Side-chain substitutions in a minibinder against a bacterial YheU family protein

The site on this bacterial YheU family protein asks a binder to cover hydrophobic side chains while accommodating the acidic ones scattered among them. It spans helices, strands and a proline-rich loop, so nonpolar packing, charge and backbone hydrogen bonding all have to be reconciled on an uneven surface.

Target sequence: MNGSREESAPPPPVEIPCDELSADALRGVVESFVLREGTDYGDREVPFEAKVEQVLRQLKRGEAQILFDPSTESVDVVVSRPAPRSGRHRGPG

Starting design, an 89-residue minibinder: PPPGYATLSKKSLKLIIKVINNTYADFRKDVEKAAKKAKGAKEAKAAARKLMKKFLKKARKNFPGPSETMRIAMALLKTLMRFTIALLN

Here is the predicted structure of the unmutated complex.
């Protein structure tokens, strides 16, 4: 018996399929993400353009997803780590 | 399905992406032109903010879908445009 209750929850993020975005829009999303991380992160070891290309490659390989949060109006890139032991996924219902 | 993801209908998602793809490309082109003419970053950003307001107004007025879908598309466009402006030096 699930103890779940029907409570109001904030609207969840929306996944934007990267392969449907134009090259300009896709690059804009990635640049926005890298800029936000770079300005707060302070990592100067990797050039901005190299960070952008790395994220673009990850997205094109399916190793990352673009999420948009309508409640905060923020775009995020969620990068899958090389340690997805499979055990992090619940089995099919 | 994993919790925490919103599922938009394919129709709604297609409309959002179409508006993003068309509007954002033109916005970037006009921002690049304005930035080349600007005498510094402050002027470039001011011009780009003007362009952002212009393109958002046009995209909202011409949006071919329901209000909920329009609101999401405008929020995503605004987010992308704001960060594009932040990249101007």
């Amino acid at each position: 018996m699930n103890g779940s209750r029907e409570e109001s929850a904030p609207p969840p993020p929306v996944e934007i399929p990267c392969d449907e975005l134009s090259a300009d829009a896709l690059r804009g999303v990635v640049e926005s993400f890298v800029l936000r991380e770079g300005t707060d992160y302070g990592d100067r070891e990797v050039p901005f353009e190299a960070k952008v290309e790395q994220v673009l490659r990850q997205l094109k390989r399916g190793e990352a997803q673009i999420l948009f949060d309508p409640s905060t109006e923020s775009v995020d890139v969620v990068v899958s780590r090389p340690a997805p032991r499979s055990g992090r996924h619940r089995g099919p219902g | 399905p994993p919790p925490g993801y919103a599922t938009l209908s394919k129709k709604s998602l297609k409309l959002i992406i179409k508006v993003i793809n068309n509007t954002y490309a033109d916005f970037r082109k006009d921002v690049e032109k304005a930035a080349k003419k600007a005498k510094g970053a402050k002027e470039a950003k001011a011009a780009a903010r003007k362009l952002m307001k212009k393109f958002l107004k046009k995209a909202r007025k011409n949006f071919p879908g329901p209000s909920e879908t329009m609101r999401i598309a405008m929020a995503l466009l605004k987010t992308l445009m704001r960060f594009t402006i932040a990249l101007l030096n």

All structures and outcomes here are computed, and none is measured in a laboratory. In the starting model, the binder meets the target through its N-terminal loop, helix 1 and helix 3. Substitutions always refer to the binder. Each variant is built on and compared with the baseline, the best design so far.

In this model, Leu13Trp/Arg28Trp/Leu76Met appears to leave the binder far worse at binding the target. In the baseline, binder Leu13 rests on target Pro17, binder Arg28 grazes target Asp24 and Gly28, and binder Leu76 lies against target Ile16 and Phe68. The variant cannot be placed reliably. Two bulky indoles on helix 1 may crowd the interface, but no single substitution can be blamed.

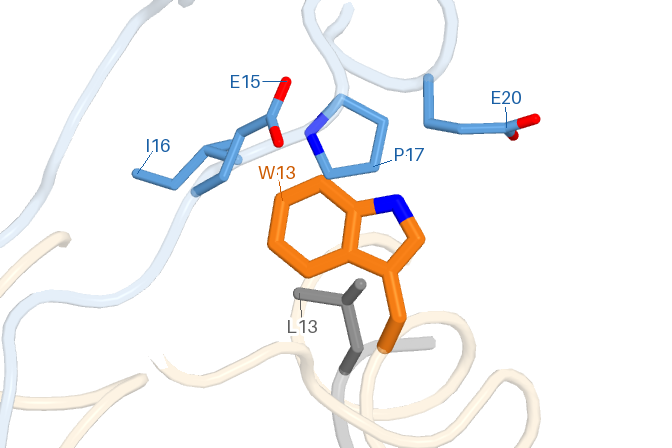
Leu13Trp, with the old side chain gray, the new one orange, and target Glu15, Ile16, Pro17 and Glu20 blue. Dashes in these pictures mark polar contacts in a single prediction; the discussion ignores those that don't recur across predictions.

For predicted binding, Gly4Glu/Ala6Glu/Tyr24Phe is inconsequential. Both new glutamates only skim the target's proline-rich loop. On helix 1, the ring at position 24 keeps its contact with target Asp24 and trades Ala25 for Gly28, suggesting that the tyrosine hydroxyl is dispensable. The starting design remains the baseline.

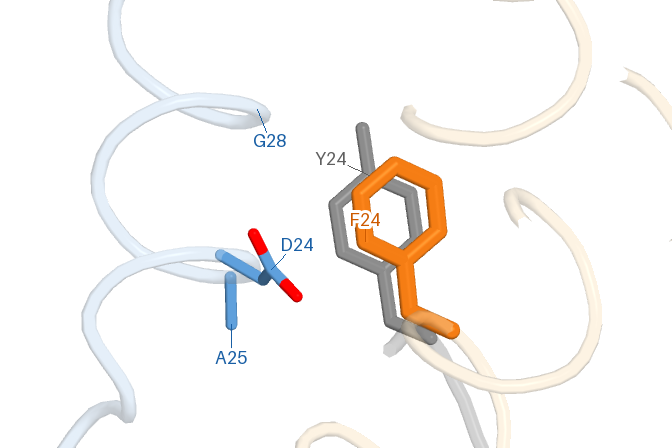
Tyr24Phe beside target Asp24, Ala25 and Gly28.

Computationally, the binder carrying Ile20Phe/Leu76Phe/Thr79Tyr binds comparably to the baseline. Binder Phe20 settles against target Leu21, Ala25 and Val29, and binder Phe76 adds target Val29 and Val75. Position 79 exchanges a hydrogen bond to the target's Glu73 backbone for one to its Arg36. The aromatic rings fit but bring no net gain, and they are not kept.

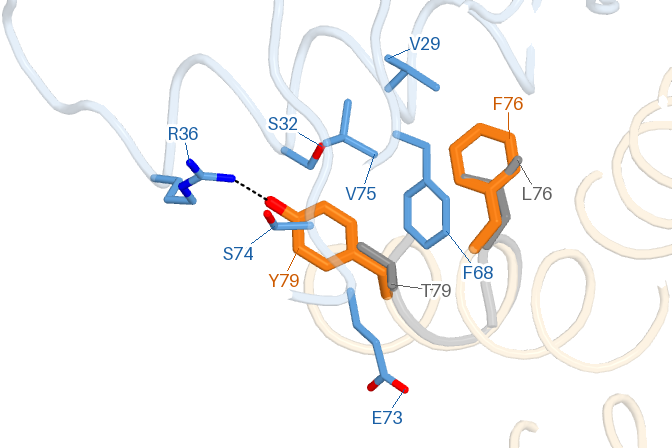
Thr79Tyr and Leu76Phe among target Val29, Arg36, Phe68, Glu73 and Val75.

Ile17Ala appears to leave modelled binding no better or worse. The helix 1 isoleucine covers target Pro17, Glu20 and Leu21, whereas alanine scarcely reaches Glu20. The binder shifts: its Leu76 moves from target Phe68 to Val75, its Leu80 gains target Ala25, and its Thr79 loses the backbone hydrogen bond. Repacking may offset the lost surface. Ile17 stays.

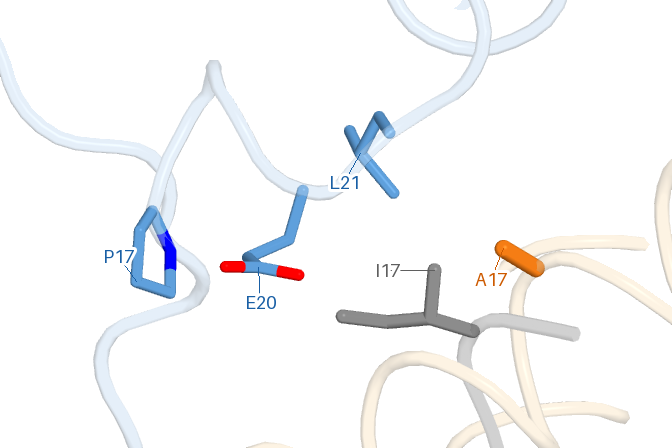
Ile17Ala near target Pro17, Glu20 and Leu21.

For binding to the target, Phe83Val is predicted to be strongly beneficial. On helix 3, phenylalanine contacts target Ser32, while valine meets both Glu31 and Ser32, and binder Leu80 gains target Ala25. The smaller side chain probably lets helix 3 sit more snugly against the target helix. This variant becomes the baseline.

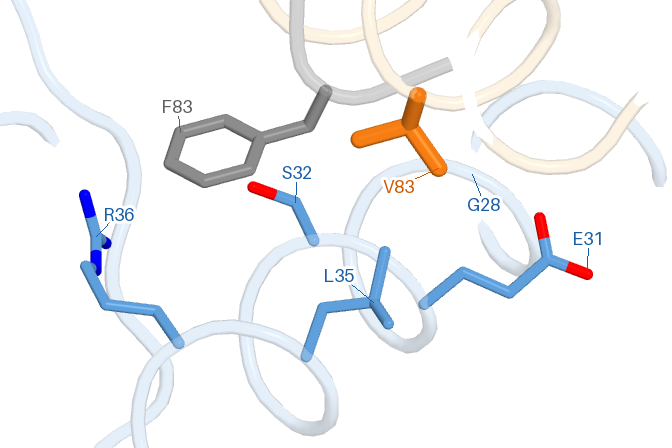
Phe83Val facing target Gly28, Glu31, Ser32, Leu35 and Arg36.

With Leu87Met, computed binding is comparable to the baseline. Near the end of helix 3, leucine touches target Glu31 and Phe48, and methionine retains only Phe48. Elsewhere, binder Ala6 gains a backbone hydrogen bond to target Glu15 while binder Asn21 loses one to target Glu20. Another long nonpolar side chain seems adequate, but Leu87 is retained.

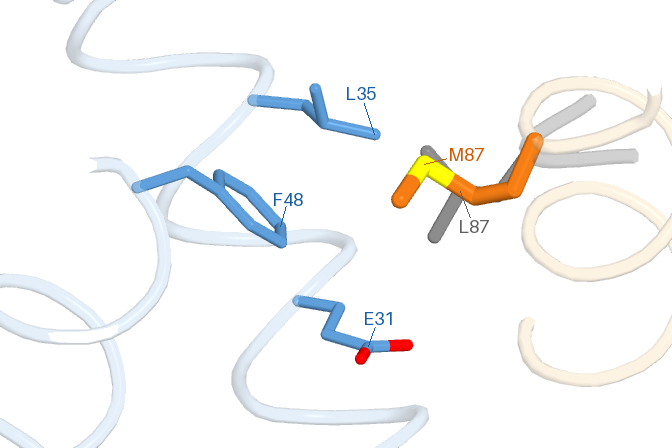
Leu87Met with target Glu31, Leu35 and Phe48.

In this model, Gly4Glu/Ala6Glu/Arg28Gln leaves binding essentially unchanged. Binder Glu4 stays peripheral, and binder Glu6 adds a backbone hydrogen bond to target Glu15. Glutamine gives up the salt bridge that binder Arg28 now makes with target Asp24, so that charge pair is either modest in value or compensated. The baseline stands.

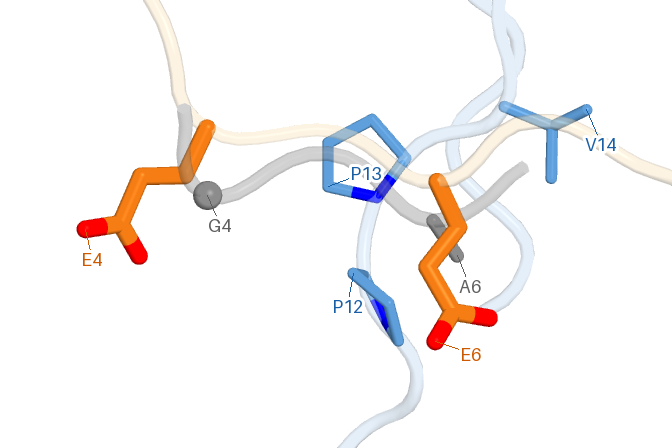
Ala6Glu and Gly4Glu alongside target Pro12, Pro13 and Val14.

Ile17Trp/Ile20Leu/Leu87Ala is harmful to predicted binding and is dropped. Binder Trp17 spreads over target Ile16, Glu20 and Leu21, while binder Leu20 remains marginal. Alanine at 87 loses target Glu31 and Phe48, and binder Asn21 loses its bond to the target's Glu20 backbone. Uncovering the hydrophobic patch at the end of helix 3 is a plausible cost, though it is not isolated.

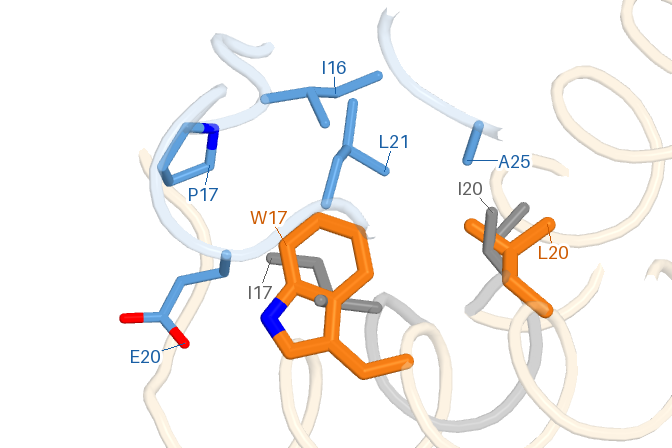
Ile17Trp and Ile20Leu near target Ile16, Glu20, Leu21 and Ala25.

Computationally, the Gly4Val/Tyr24Arg/Ala75Met variant binds less favorably than the baseline and is set aside. Binder Val4 only brushes target Pro12. Binder Arg24 adds a salt bridge and a backbone hydrogen bond with target Asp24, and binder Met75 reaches target Pro70. These gains do not explain the decline, although binder Leu80 does lose target Ala25.

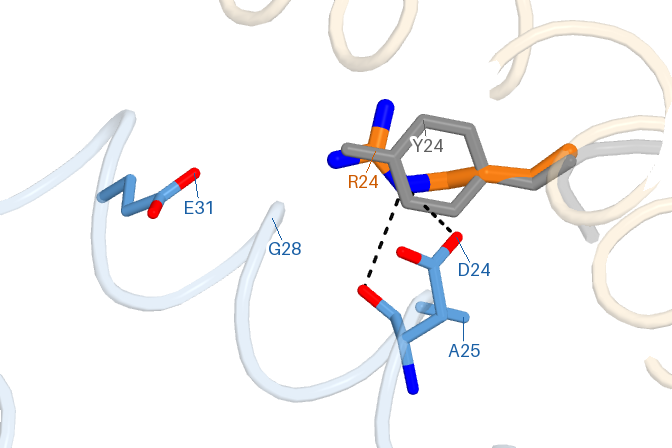
Tyr24Arg beside target Asp24, Ala25, Gly28 and Glu31.

In the model, Pro2Ala/Arg28Asp/Ile72Asp appears to weaken binding, so the baseline holds. Position 2 has no lasting target contact either way. Aspartate at 28 forfeits the salt bridge to target Asp24, and aspartate at 72, on helix 3, leaves target Phe68 for Pro70. Carboxylates probably suit neither an acidic neighbor nor an aromatic face.

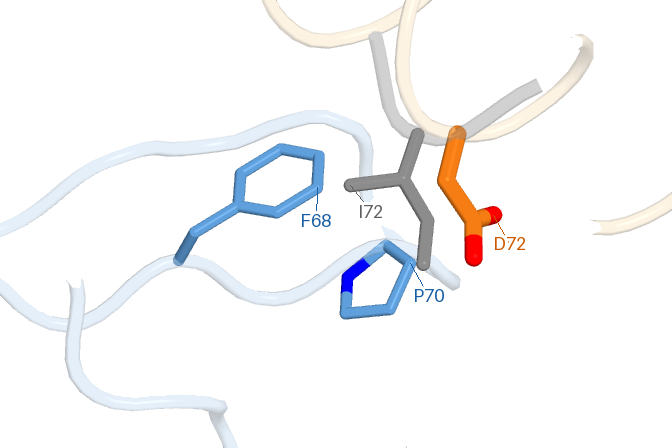
Ile72Asp with target Phe68 and Pro70.

For predicted binding, Ala25Val is of little consequence and is not adopted. This helix 1 alanine makes no persistent contact, and valine only just reaches target Asp24, presumably burying too little surface to matter.

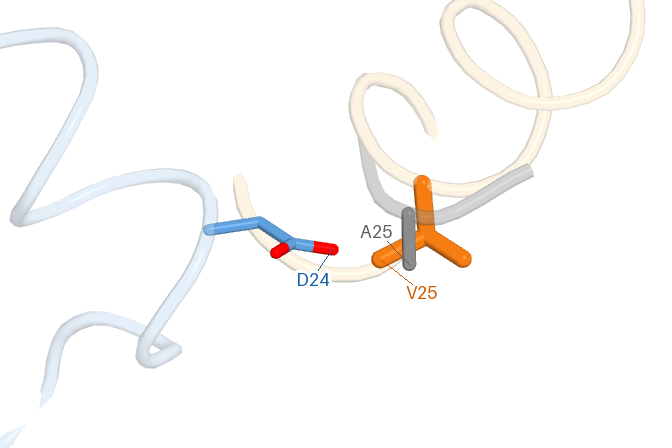
Ala25Val near target Asp24.

The binder carrying Ala6Val/Leu13Ile/Glu68Leu is computed to bind more favorably than the baseline. Binder Val6 adds a backbone hydrogen bond to target Glu15, and binder Ile13 keeps target Pro17. On helix 3, Leu68 reaches the target's Phe68, which the glutamate did not engage. Nearby, binder Arg71 gains a hydrogen bond to the target's Pro70 backbone, and binder Ile72 gains target Val14. A broader hydrophobic patch may be responsible, but the three substitutions share the credit and all enter the baseline.

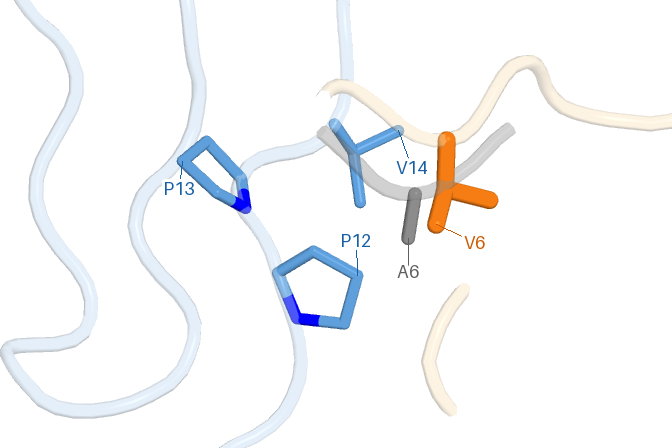
Ala6Val alongside target Pro12, Pro13 and Val14.

Leu15Lys appears to leave modelled binding no better or worse. Neither side chain at this helix 1 position engages the target, which probably explains why the added charge goes unnoticed. Leu15 stays.

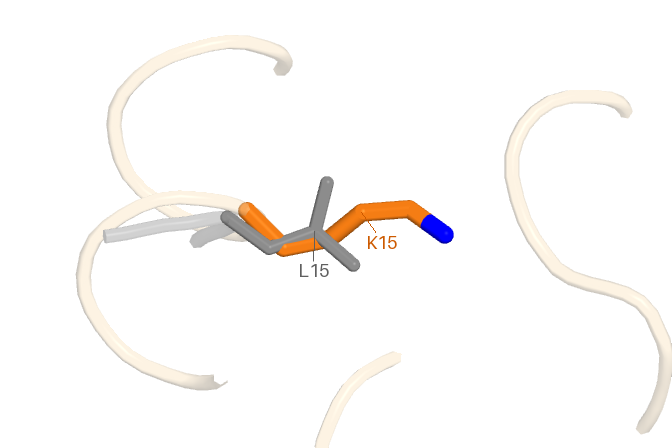
Leu15Lys, with no target residue close enough to be drawn.

For binding to the target, Val6Leu is predicted to be inconsequential. Leucine adds contact with target Val14 while keeping Pro12 and the backbone hydrogen bonds to Pro13 and Glu15. Main-chain pairing seems to matter more here than side-chain size. The baseline is unchanged.

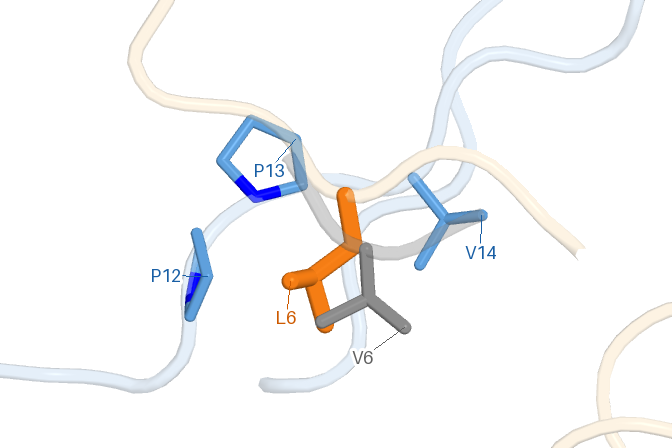
Val6Leu beside target Pro12, Pro13 and Val14.

Computationally, the Ile20Tyr variant binds unfavorably compared with the baseline and is not kept. Isoleucine lightly touches target Leu21 and Ala25, whereas tyrosine presses on Ala25 and hydrogen bonds to its backbone. Meanwhile, binder Asn21 loses its hydrogen bond and packing with target Ser22, and binder Tyr24 loses target Asp24. Since phenylalanine was tolerated in an earlier combination, the cost may come from accommodating the hydroxyl at the neighbors' expense, more than from bulk alone.

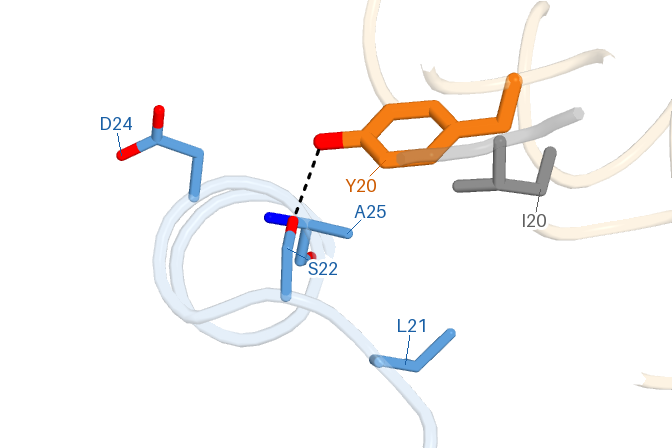
Ile20Tyr facing target Leu21, Ser22, Asp24 and Ala25.

In this model, Val6Ala/Lys18Asp/Ile20Val appears to make the binder better at binding the target. Position 6 returns to alanine, releasing target Pro12 but keeping its backbone bonds. Position 18 stays out of contact, and binder Val20 only grazes target Leu21. Binder Asn21 regains packing against that leucine, perhaps helped by its smaller neighbor, but the contacts explain little of the gain. All three substitutions are carried forward.

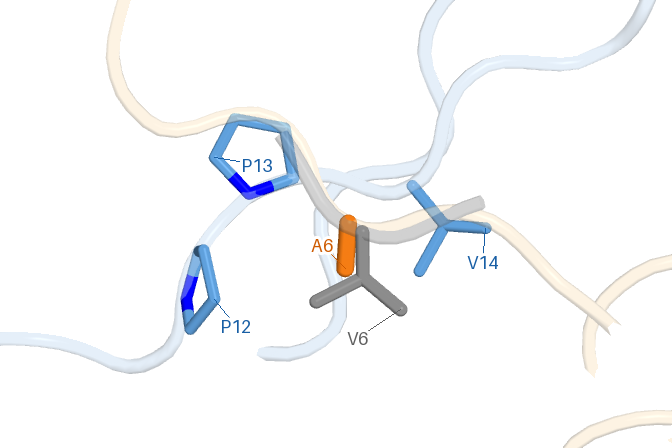
Val6Ala with target Pro12, Pro13 and Val14.

For predicted binding, Ala6Tyr/Ser67Lys/Leu87Lys is severely harmful. Binder Tyr6 adds target Pro12 and Val14, and binder Lys67, in a loop, finds no stable partner. Lysine at 87 forms a salt bridge with target Glu31 but abandons Leu35 and Phe48. Binder Leu68 also loses target Phe68, and binder Asn21 its bond to target Glu20. The new charge pair seemingly cannot repay these losses, and the baseline stands.

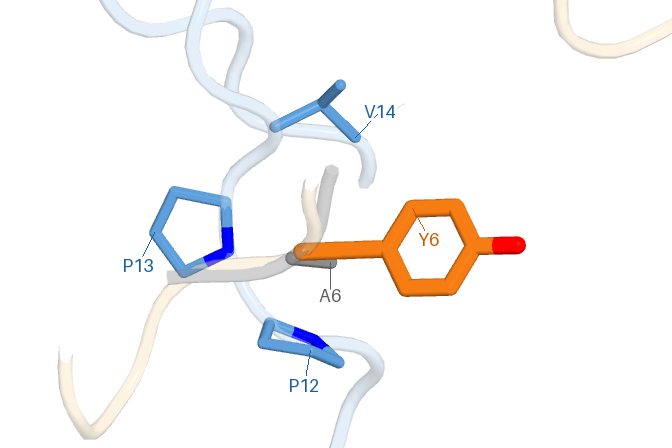
Ala6Tyr alongside target Pro12, Pro13 and Val14.

The binder carrying Ile13Val/Asn21Gly/Leu76Pro is computed to bind far less favorably than the baseline. No trustworthy arrangement emerges, so only the old contacts offer clues. Valine shortens the side chain resting on target Pro17, glycine removes the amide bonded to the backbone of target Glu20 and Ser22, and proline replaces the leucine covering target Ile16 and Val75. Glycine and proline may also destabilize their helices.

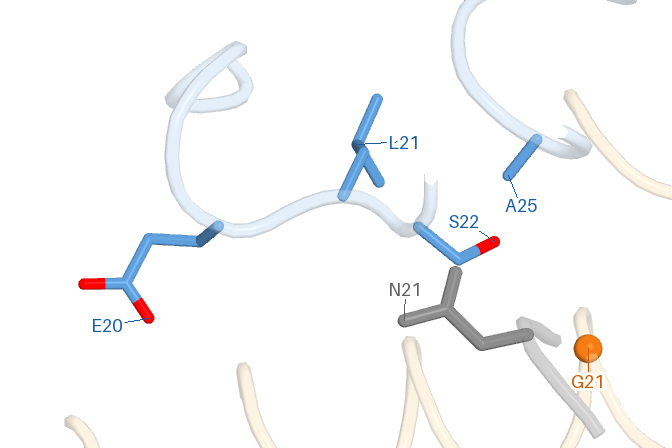
Asn21Gly near target Glu20, Leu21, Ser22 and Ala25.

The best design overall is the baseline produced by Val6Ala/Lys18Asp/Ile20Val. It differs from the start by Leu13Ile/Lys18Asp/Ile20Val/Glu68Leu/Phe83Val, has a confidently modelled interface, and is predicted to bind far better.

Final sequence: PPPGYATLSKKSIKLIIDVVNNTYADFRKDVEKAAKKAKGAKEAKAAARKLMKKFLKKARKNFPGPSLTMRIAMALLKTLMRVTIALLN

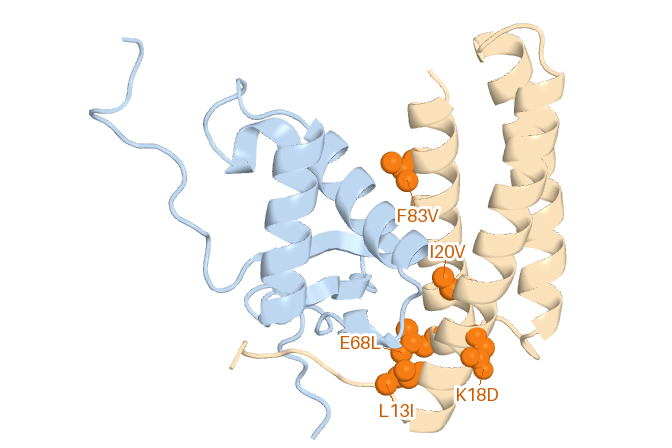
The final complex, with the target pale blue, the binder pale orange, and side chains that differ from the start as orange spheres.

The predictions favor a nonpolar stripe along binder helix 3. Leu68, Ile72, Ala75 and Leu76 cover the patch formed by target Val14, Ile16, Phe68 and Val75, while binder Leu80 and Val83 lie against the target helix around Gly28. Compact valine in place of phenylalanine at 83 is the only gain traced to a single substitution. Binder position 87 appears to need a long hydrophobe, leucine or methionine, that reaches target Phe48.

On helix 1, the favored design has aliphatic side chains at 13 and 17, although alanine is tolerated at 17, a modest nonpolar residue at 20, and an aromatic ring at 24. Binder Asn21 hydrogen bonds to the target backbone, and binder Arg28 makes an apparently replaceable salt bridge with target Asp24. In the binder's N-terminal loop, Tyr5 and Leu8 supply packing, and position 6 pairs its backbone with target Pro13 and Glu15, for which alanine suffices.

The predictions disfavor tyrosine at binder position 20. With less certainty, because they come in combinations, they also disfavor tryptophans at 13 and 28, aspartates at 28 and 72, alanine or lysine at 87, and glycine or proline in the contacting helices. An extra hydrogen bond or salt bridge is not expected to help when it comes at the cost of existing packing.